Changing a minibinder against a DUF5667 domain-containing protein

The starting design is a four-helix minibinder of 66 residues that lies against a mostly helical surface of its target, a DUF5667 domain-containing protein from Candidatus Kerfeldbacteria. Every structure and every shift in binding described here is a computed prediction, with no measurement to confirm it.

Target sequence: MKKFIYPFLAFFVVLYLLFSYNEATKDDQGKVLSYSTTAEEKVLTPEELNQQYEEAIQGVANVMTALTAPVDSKSAISERLSAIKQLEETILEQKVPAQYQNLHLKLISLLADLQNPLVIQNSSSSPDYQIDFNTVKEGIDNLKTEYPWLSTH

Starting design: YSEEEFAKIMAYIAFKKEIRDNGDEELIKDLALLTNEEFYEAYKKSKNKEEFIEDLLELIEKKRSQ

In silico complex, binder last:
Amino acid sequence: MKKFIYPFLAFFVVLYLLFSYNEATKDDQGKVLSYSTTAEEKVLTPEELNQQYEEAIQGVANVMTALTAPVDSKSAISERLSAIKQLEETILEQKVPAQYQNLHLKLISLLADLQNPLVIQNSSSSPDYQIDFNTVKEGIDNLKTEYPWLSTH
Amino acid sequence: YSEEEFAKIMAYIAFKKEIRDNGDEELIKDLALLTNEEFYEAYKKSKNKEEFIEDLLELIEKKRSQ
Repeated sequence: MKKFIYPFLAFFVVLYLLFSYNEATKDDQGKVLSYSTTAEEKVLTPEELNQQYEEAIQGVANVMTALTAPVDSKSAISERLSAIKQLEETILEQKVPAQYQNLHLKLISLLADLQNPLVIQNSSSSPDYQIDFNTVKEGIDNLKTEYPWLSTH
Repeated sequence: YSEEEFAKIMAYIAFKKEIRDNGDEELIKDLALLTNEEFYEAYKKSKNKEEFIEDLLELIEKKRSQ
């Protein structure tokens, strides 16, 4: 039965990967967002991009740590998943400096590690609220050690 | 990562999120069994869309049986 659902999704997967990579971004509002070469004021220097990224991300690790707190109800899981989705959207919309590519991918991976167990319990008729986030907490702490500026606010 | 490789990684991450936001509840549950790294490795190892789909489904089924 699940074979029929996956073929439709798989077709969409292939099209999305092919078109999204070549088109740079997915934008279903239909606006033509062109970087006009005549409007160079929007081009950030590497130093400006670094600072912009750091300002956008500096609070993220603390928010992720807060999201590792226990949940005790299905409504708490749903609220947690909504907060995780919002944080994911904030992270994914950032322009990423080359020096922070590894950090960016690690943040996304840790956020998925928070999200995935909660998705599983949210879909369960008998949720297990005893979810162990210690590995995620350790991952966040390691990032704070590697990038001390994540701790400053 | 090279600029091109990083862009490919970010595209598949955005794509997985799009499936999650637009997929049905059962597919969302199945995708939650995979880490982003496992999803990307299946994509990277696959030579075509059919192989990617088959490998992804096999990995999901393996996770379910654990």

The binder's first helix supplies much of the interface. Its Phe6, Ile9, Met10 and Ile13 cover a hydrophobic patch around target Leu105 and Ile108, while its Lys17, Arg20 and Asp21 form salt bridges with target Glu89, Glu88 and Lys85, respectively. The second helix rests near target Asn116, Val119 and Ser123. All changes below are in the binder.

The first mutant changes Ile9 to Leu, Glu18 to Tyr, Arg20 to His and Ala32 to Val, and its predicted binding is weaker than the start's. Originally, Ile9 rests on target Leu105, Ala32 fits against target Asn116 and Val119, Arg20 bonds to target Glu88 and Gln115, and Glu18 grazes target Phe12. Reshaping the hydrophobic side chains may spoil their fit, but the mutant cannot be placed reliably, so the cause stays open.

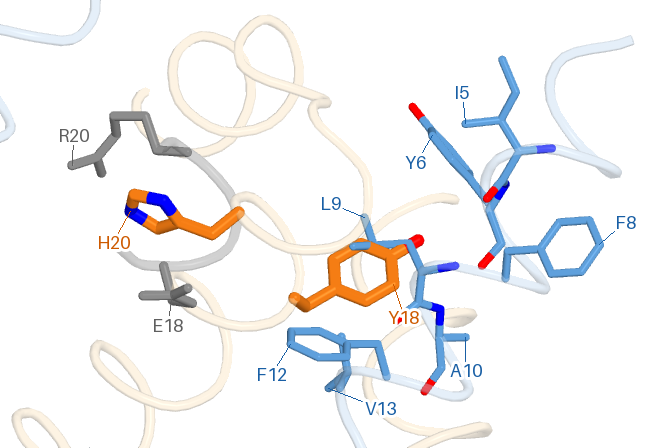
Arg20 to His and Glu18 to Tyr are overlaid on the earlier pose, with old side chains gray, new ones orange, and target residues including Tyr6, Leu9 and Phe12 blue. The close-ups each come from a single predicted structure, whose polar contacts are dashed; the discussion ignores those that don't recur across predictions.

With Glu18 to Pro and Lys49 to Ala, predicted affinity is lower. The old side chains only brush target Phe12 and Val14, respectively, and the new placement is uncertain. Proline lacks the backbone hydrogen that a helix needs, so it may distort the first helix.

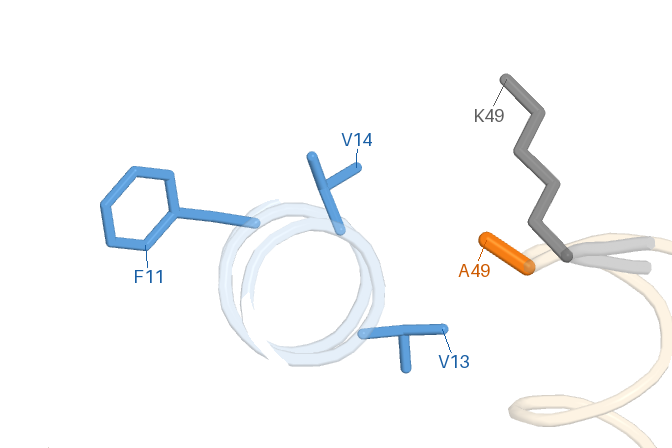
Lys49 to Ala is shown with target Phe11, Val13 and Val14.

Changing Arg20 to Ala and Glu26 to Tyr leaves predicted binding about the same. Alanine gives up the salt bridge to target Glu88 and the hydrogen bond to target Gln115, while Tyr26 gains only a glancing contact with target Tyr6. Arg20 therefore seems more dispensable than its contacts suggest. The start remains the running best.

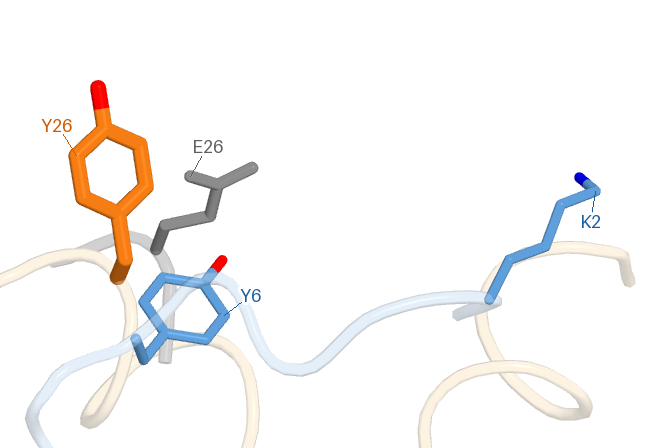
Glu26 to Tyr is shown with target Lys2 and Tyr6.

A mutant with Phe6 to Tyr, Ile13 to Tyr, Ala14 to Arg and Lys16 to Arg is predicted to bind more tightly. All four lie in the first helix, and the binder moves. Its Tyr6 keeps target Gln101 and Leu105 but leaves Val96, and the larger Tyr13 extends from target Ile108 to Ser109 and Ala112. Two previously idle positions engage: Arg14 lies against target Leu92, while Arg16 pairs with target Glu88, touches Ala112 and hydrogen bonds to Gln115 and Asn116. Arginine's broad tip can bridge more partners than lysine's, which may help, though no change is isolated. This becomes the running best.

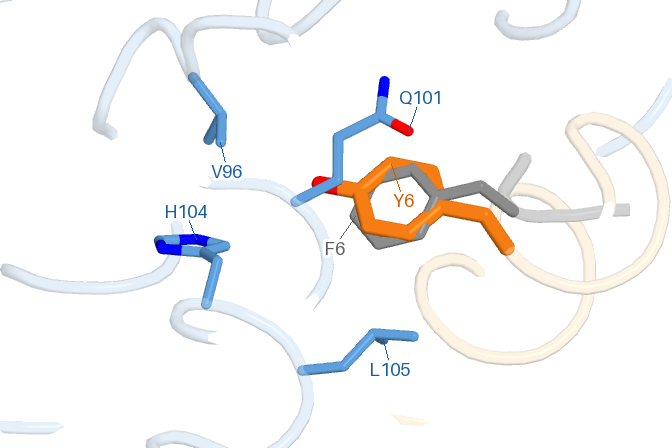
Phe6 to Tyr is shown with target Val96, Gln101, His104 and Leu105.

After Ile19 to Val, Lys29 to Val and Leu33 to Lys, predicted affinity is much higher. In the second helix, position 29 trades target Ser123 for Val119, a hydrophobic match for valine. Lys33 settles against target Ile120, which leucine only grazed, plausibly using its long hydrocarbon stem. Position 19 stays off the interface, and binder Arg16 loses its salt bridge as the pose adjusts. Better hydrophobic coverage may explain the gain, and all three changes carry forward.

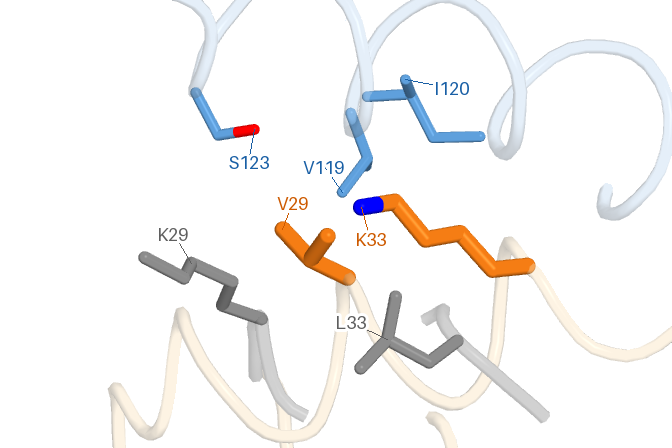
Lys29 to Val and Leu33 to Lys are shown with target Val119, Ile120 and Ser123.

Combining Tyr13 to Thr, Val19 to Asn, Asn22 to Trp and Arg64 to Asp puts the mutant far behind in the prediction. Of the replaced residues, only Tyr13 holds the target steadily, covering Ile108 and hydrogen bonding to Ser109. Threonine keeps a hydroxyl but probably lacks the reach, although there is no dependable pose to check this against.

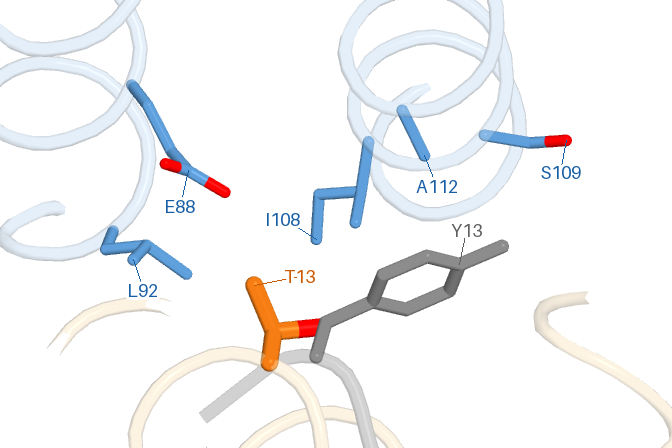
Tyr13 to Thr is shown with target residues including Ile108, Ser109 and Ala112.

The mutant carrying Tyr6 to Thr, Ile28 to Val, Lys49 to Phe and Glu61 to Trp is expected to be a much weaker binder. In an altered pose, Thr6 still meets target Leu105 and hydrogen bonds to Gln101, and Val28 keeps target Val119. In the fourth helix, position 49 exchanges faint contacts with target Leu17 and Tyr21 for one with Val14, and Trp61 lies on target Tyr6, giving up glutamate's salt bridge to target Lys3. Losing that bridge or the ring at binder position 6 could contribute.

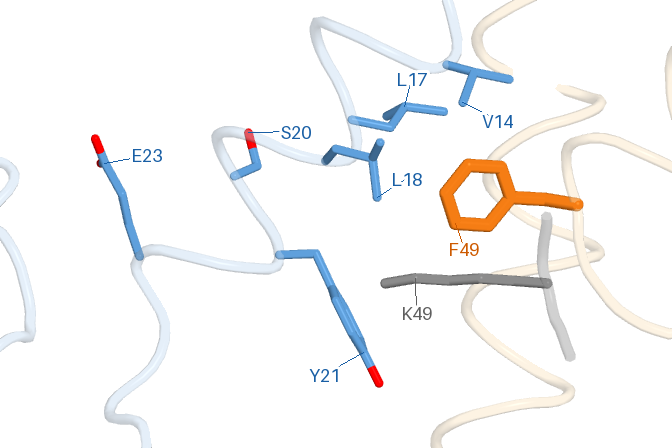
Lys49 to Phe is shown with target residues including Val14, Leu17 and Tyr21.

Tyr1 to Pro together with Glu37 to Lys comes out ahead in the prediction. The binder resettles, and Pro1, in the loop before the first helix, keeps target Leu105 while adding Asn102. Its compact ring may suit this edge of the patch. Position 37 has no lasting contact just before or after the change, though its charge reversal could matter too. Both changes join the running best.

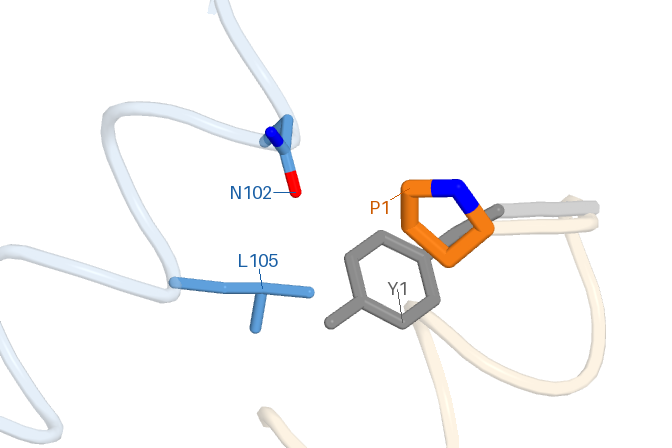
Tyr1 to Pro is shown with target Asn102 and Leu105.

With Tyr6 to Leu, Tyr13 to Gly, Glu54 to Gln and Glu61 to Asp, predicted binding is far weaker. Neither glutamate holds the target in the running best, whereas binder Tyr6 covers target Gln101 and Leu105, and Tyr13 spans target Ile108, Ser109 and Ala112. No trustworthy pose emerges, but removing both rings probably strips the central interface, and glycine may also loosen the helix.

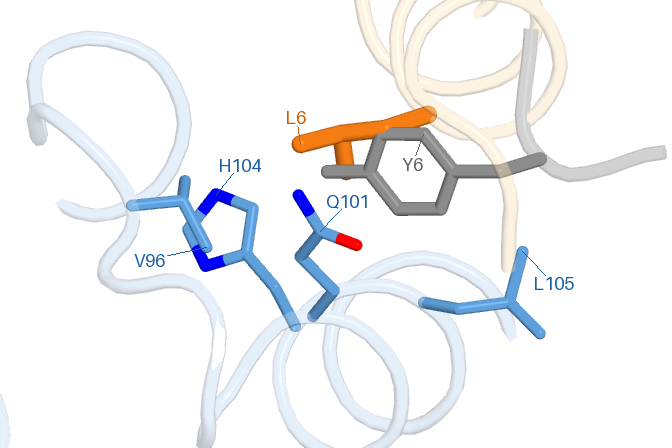
Tyr6 to Leu is shown with target Val96, Gln101, His104 and Leu105.

Changing Arg16 to Thr and Arg64 to Asp makes predicted affinity much lower. Threonine loses arginine's hydrogen bonds to target Gln115 and Asn116 and its contact with Ala112. As the binder moves, Pro1 leaves target Asn102, and Tyr13 loses target Ala112 and its hydrogen bond to Ser109. Position 64 is disengaged in both designs, making the shortened side chain at 16 the likelier cause.

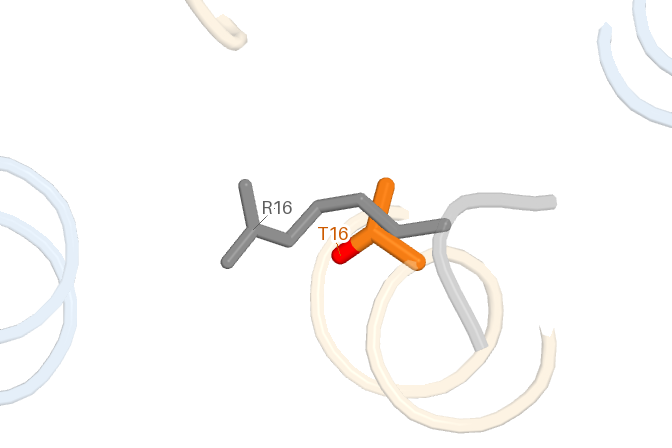
Arg16 to Thr is shown with the old binder overlaid on the new pose and no target residue near enough to draw.

A mutant with Ile28 to Thr, Ala32 to Gln, Glu54 to Asp and Glu58 to Asp is predicted to bind much more weakly. Thr28 only skims target Val119, where isoleucine sat, and Gln32 keeps target Asn116 but loses Val119 and Ile120. Binder Val29 and Lys33 also leave that pair as the pose changes, while positions 54 and 58 remain unengaged. Polar groups, with added bulk at 32, probably suit this hydrophobic patch poorly.

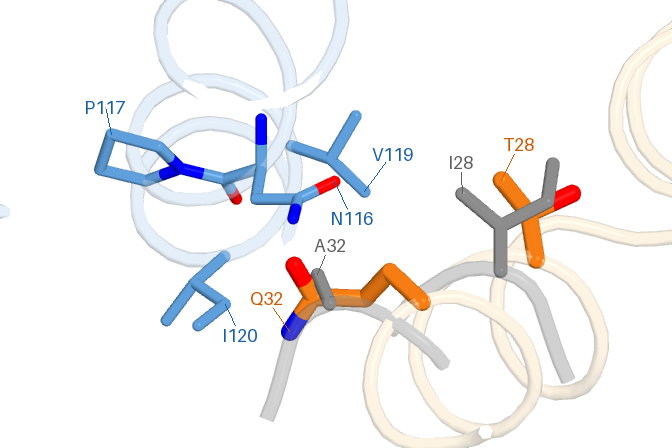
Ala32 to Gln and Ile28 to Thr are shown with target Asn116, Pro117, Val119 and Ile120.

Phe15 to Trp with Asp24 to Ala comes out about level in the prediction. Both positions gain contacts, Trp15 with target Tyr16 and the loop residue Ala24 with target Phe12. However, the binder shifts, losing Tyr13's hydrogen bond to target Ser109, Arg16's contact with target Ala112 and Val29's with target Val119. Gains and losses may cancel, and neither change is kept.

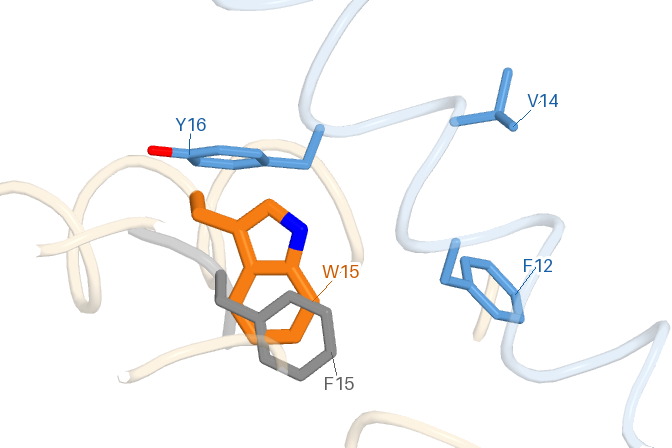
Phe15 to Trp is shown with target Phe12, Val14 and Tyr16.

With Ala7 to Thr and Ile28 to Met, the design is expected to be a stronger binder. Position 7 stays clear of the target, and Met28 rests on target Val119 as isoleucine did. In the adjusted pose, Pro1 gains target Gln101, Arg20 no longer lies against target Gln115, and Asp21 loses its salt bridge to target Lys85. Flexible methionine may fit better, but the contacts do not clearly explain the gain. This mutant becomes the running best.

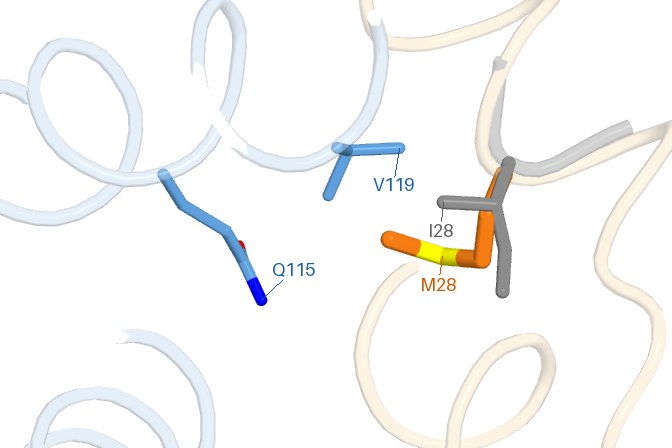
Ile28 to Met is shown with target Gln115 and Val119.

For Ala11 to Leu, Arg16 to Tyr and Glu26 to Trp, predicted affinity is far lower. Beforehand, Ala11 just reaches target Leu17, Glu26 has no stable partner, and Arg16 hydrogen bonds to target Gln115 and Asn116. The mutant's placement is unresolved, but a rigid tyrosine seems unlikely to reproduce arginine's bonding.

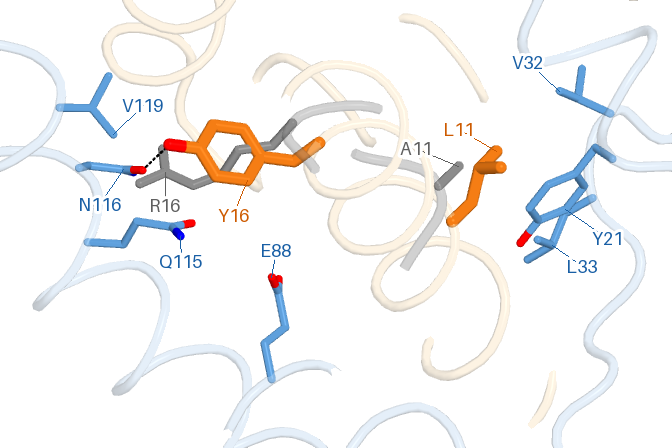
Arg16 to Tyr and Ala11 to Leu are shown with target residues including Tyr21, Glu88, Gln115 and Asn116.

The combination of Tyr6 to Asp, Glu26 to Asn, Glu50 to Asp and Ile53 to Val comes out far behind in the prediction. Asp6 loses target Gln101 and Leu105, and Pro1 slips off target Asn102 and Leu105. Positions 50 and 53 lose faint contacts with target Leu18 and Leu17, while 26 stays free. A short, charged side chain is probably a poor cover for target Leu105.

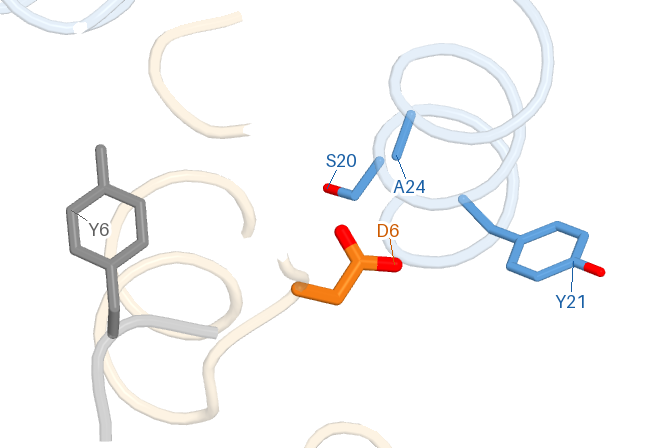
Tyr6 to Asp is shown with the old binder overlaid on the new pose, alongside target Ser20, Tyr21 and Ala24.

Changing Leu27 to Trp and Ile53 to Thr makes predicted binding much weaker. Position 27 has no persistent target contact in either design, and Thr53 loses a light touch on target Leu17. In the new pose, Pro1 leaves target Gln101 and Lys49 meets target Tyr16. These contacts hardly explain so large a drop; the changes may instead disturb the binder's own fold.

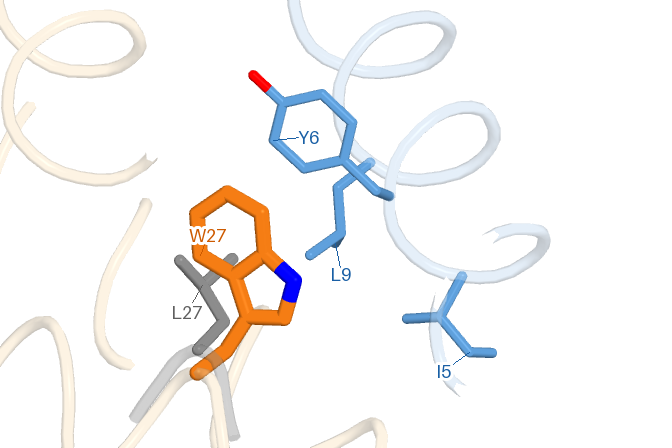
Leu27 to Trp is shown with target Ile5, Tyr6 and Leu9.

The overall best is the mutant that added Thr7 and Met28, and it is predicted to bind far more tightly than the start. It also inherits Pro1, Tyr6, Tyr13, Arg14, Arg16, Val19, Val29, Lys33 and Lys37, and its interface is modelled with confidence.

Final design: PSEEEYTKIMAYYRFRKEVRDNGDEELMVDLAKLTNKEFYEAYKKSKNKEEFIEDLLELIEKKRSQ

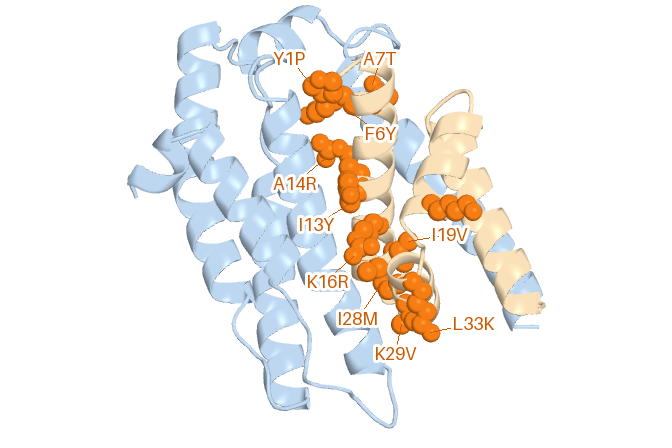
The whole final complex is shown with the target pale blue, the binder pale orange, and side chains that differ from the start as orange spheres.

The predictions favor a first helix that covers target Leu105 and Ile108, with tyrosines at binder positions 6 and 13, hydrophobic Ile9 and Met10 between them, and Pro1 at the edge. They favor arginine at 16 for hydrogen bonding to target Gln115 and Asn116, while the salt bridge from binder Arg20 appears less important. Around target Val119 and Ile120, they favor a second helix with a hydrophobic residue such as methionine at 28, a small alanine at 32, and Val29 together with Lys33. They disfavor mutants that shrink binder positions 6 or 13, replace Arg16 with threonine or tyrosine, put polar groups at 28 and 32, or risk disrupting the helices. Because the changes always come in groups, each preference at a single position remains an inference.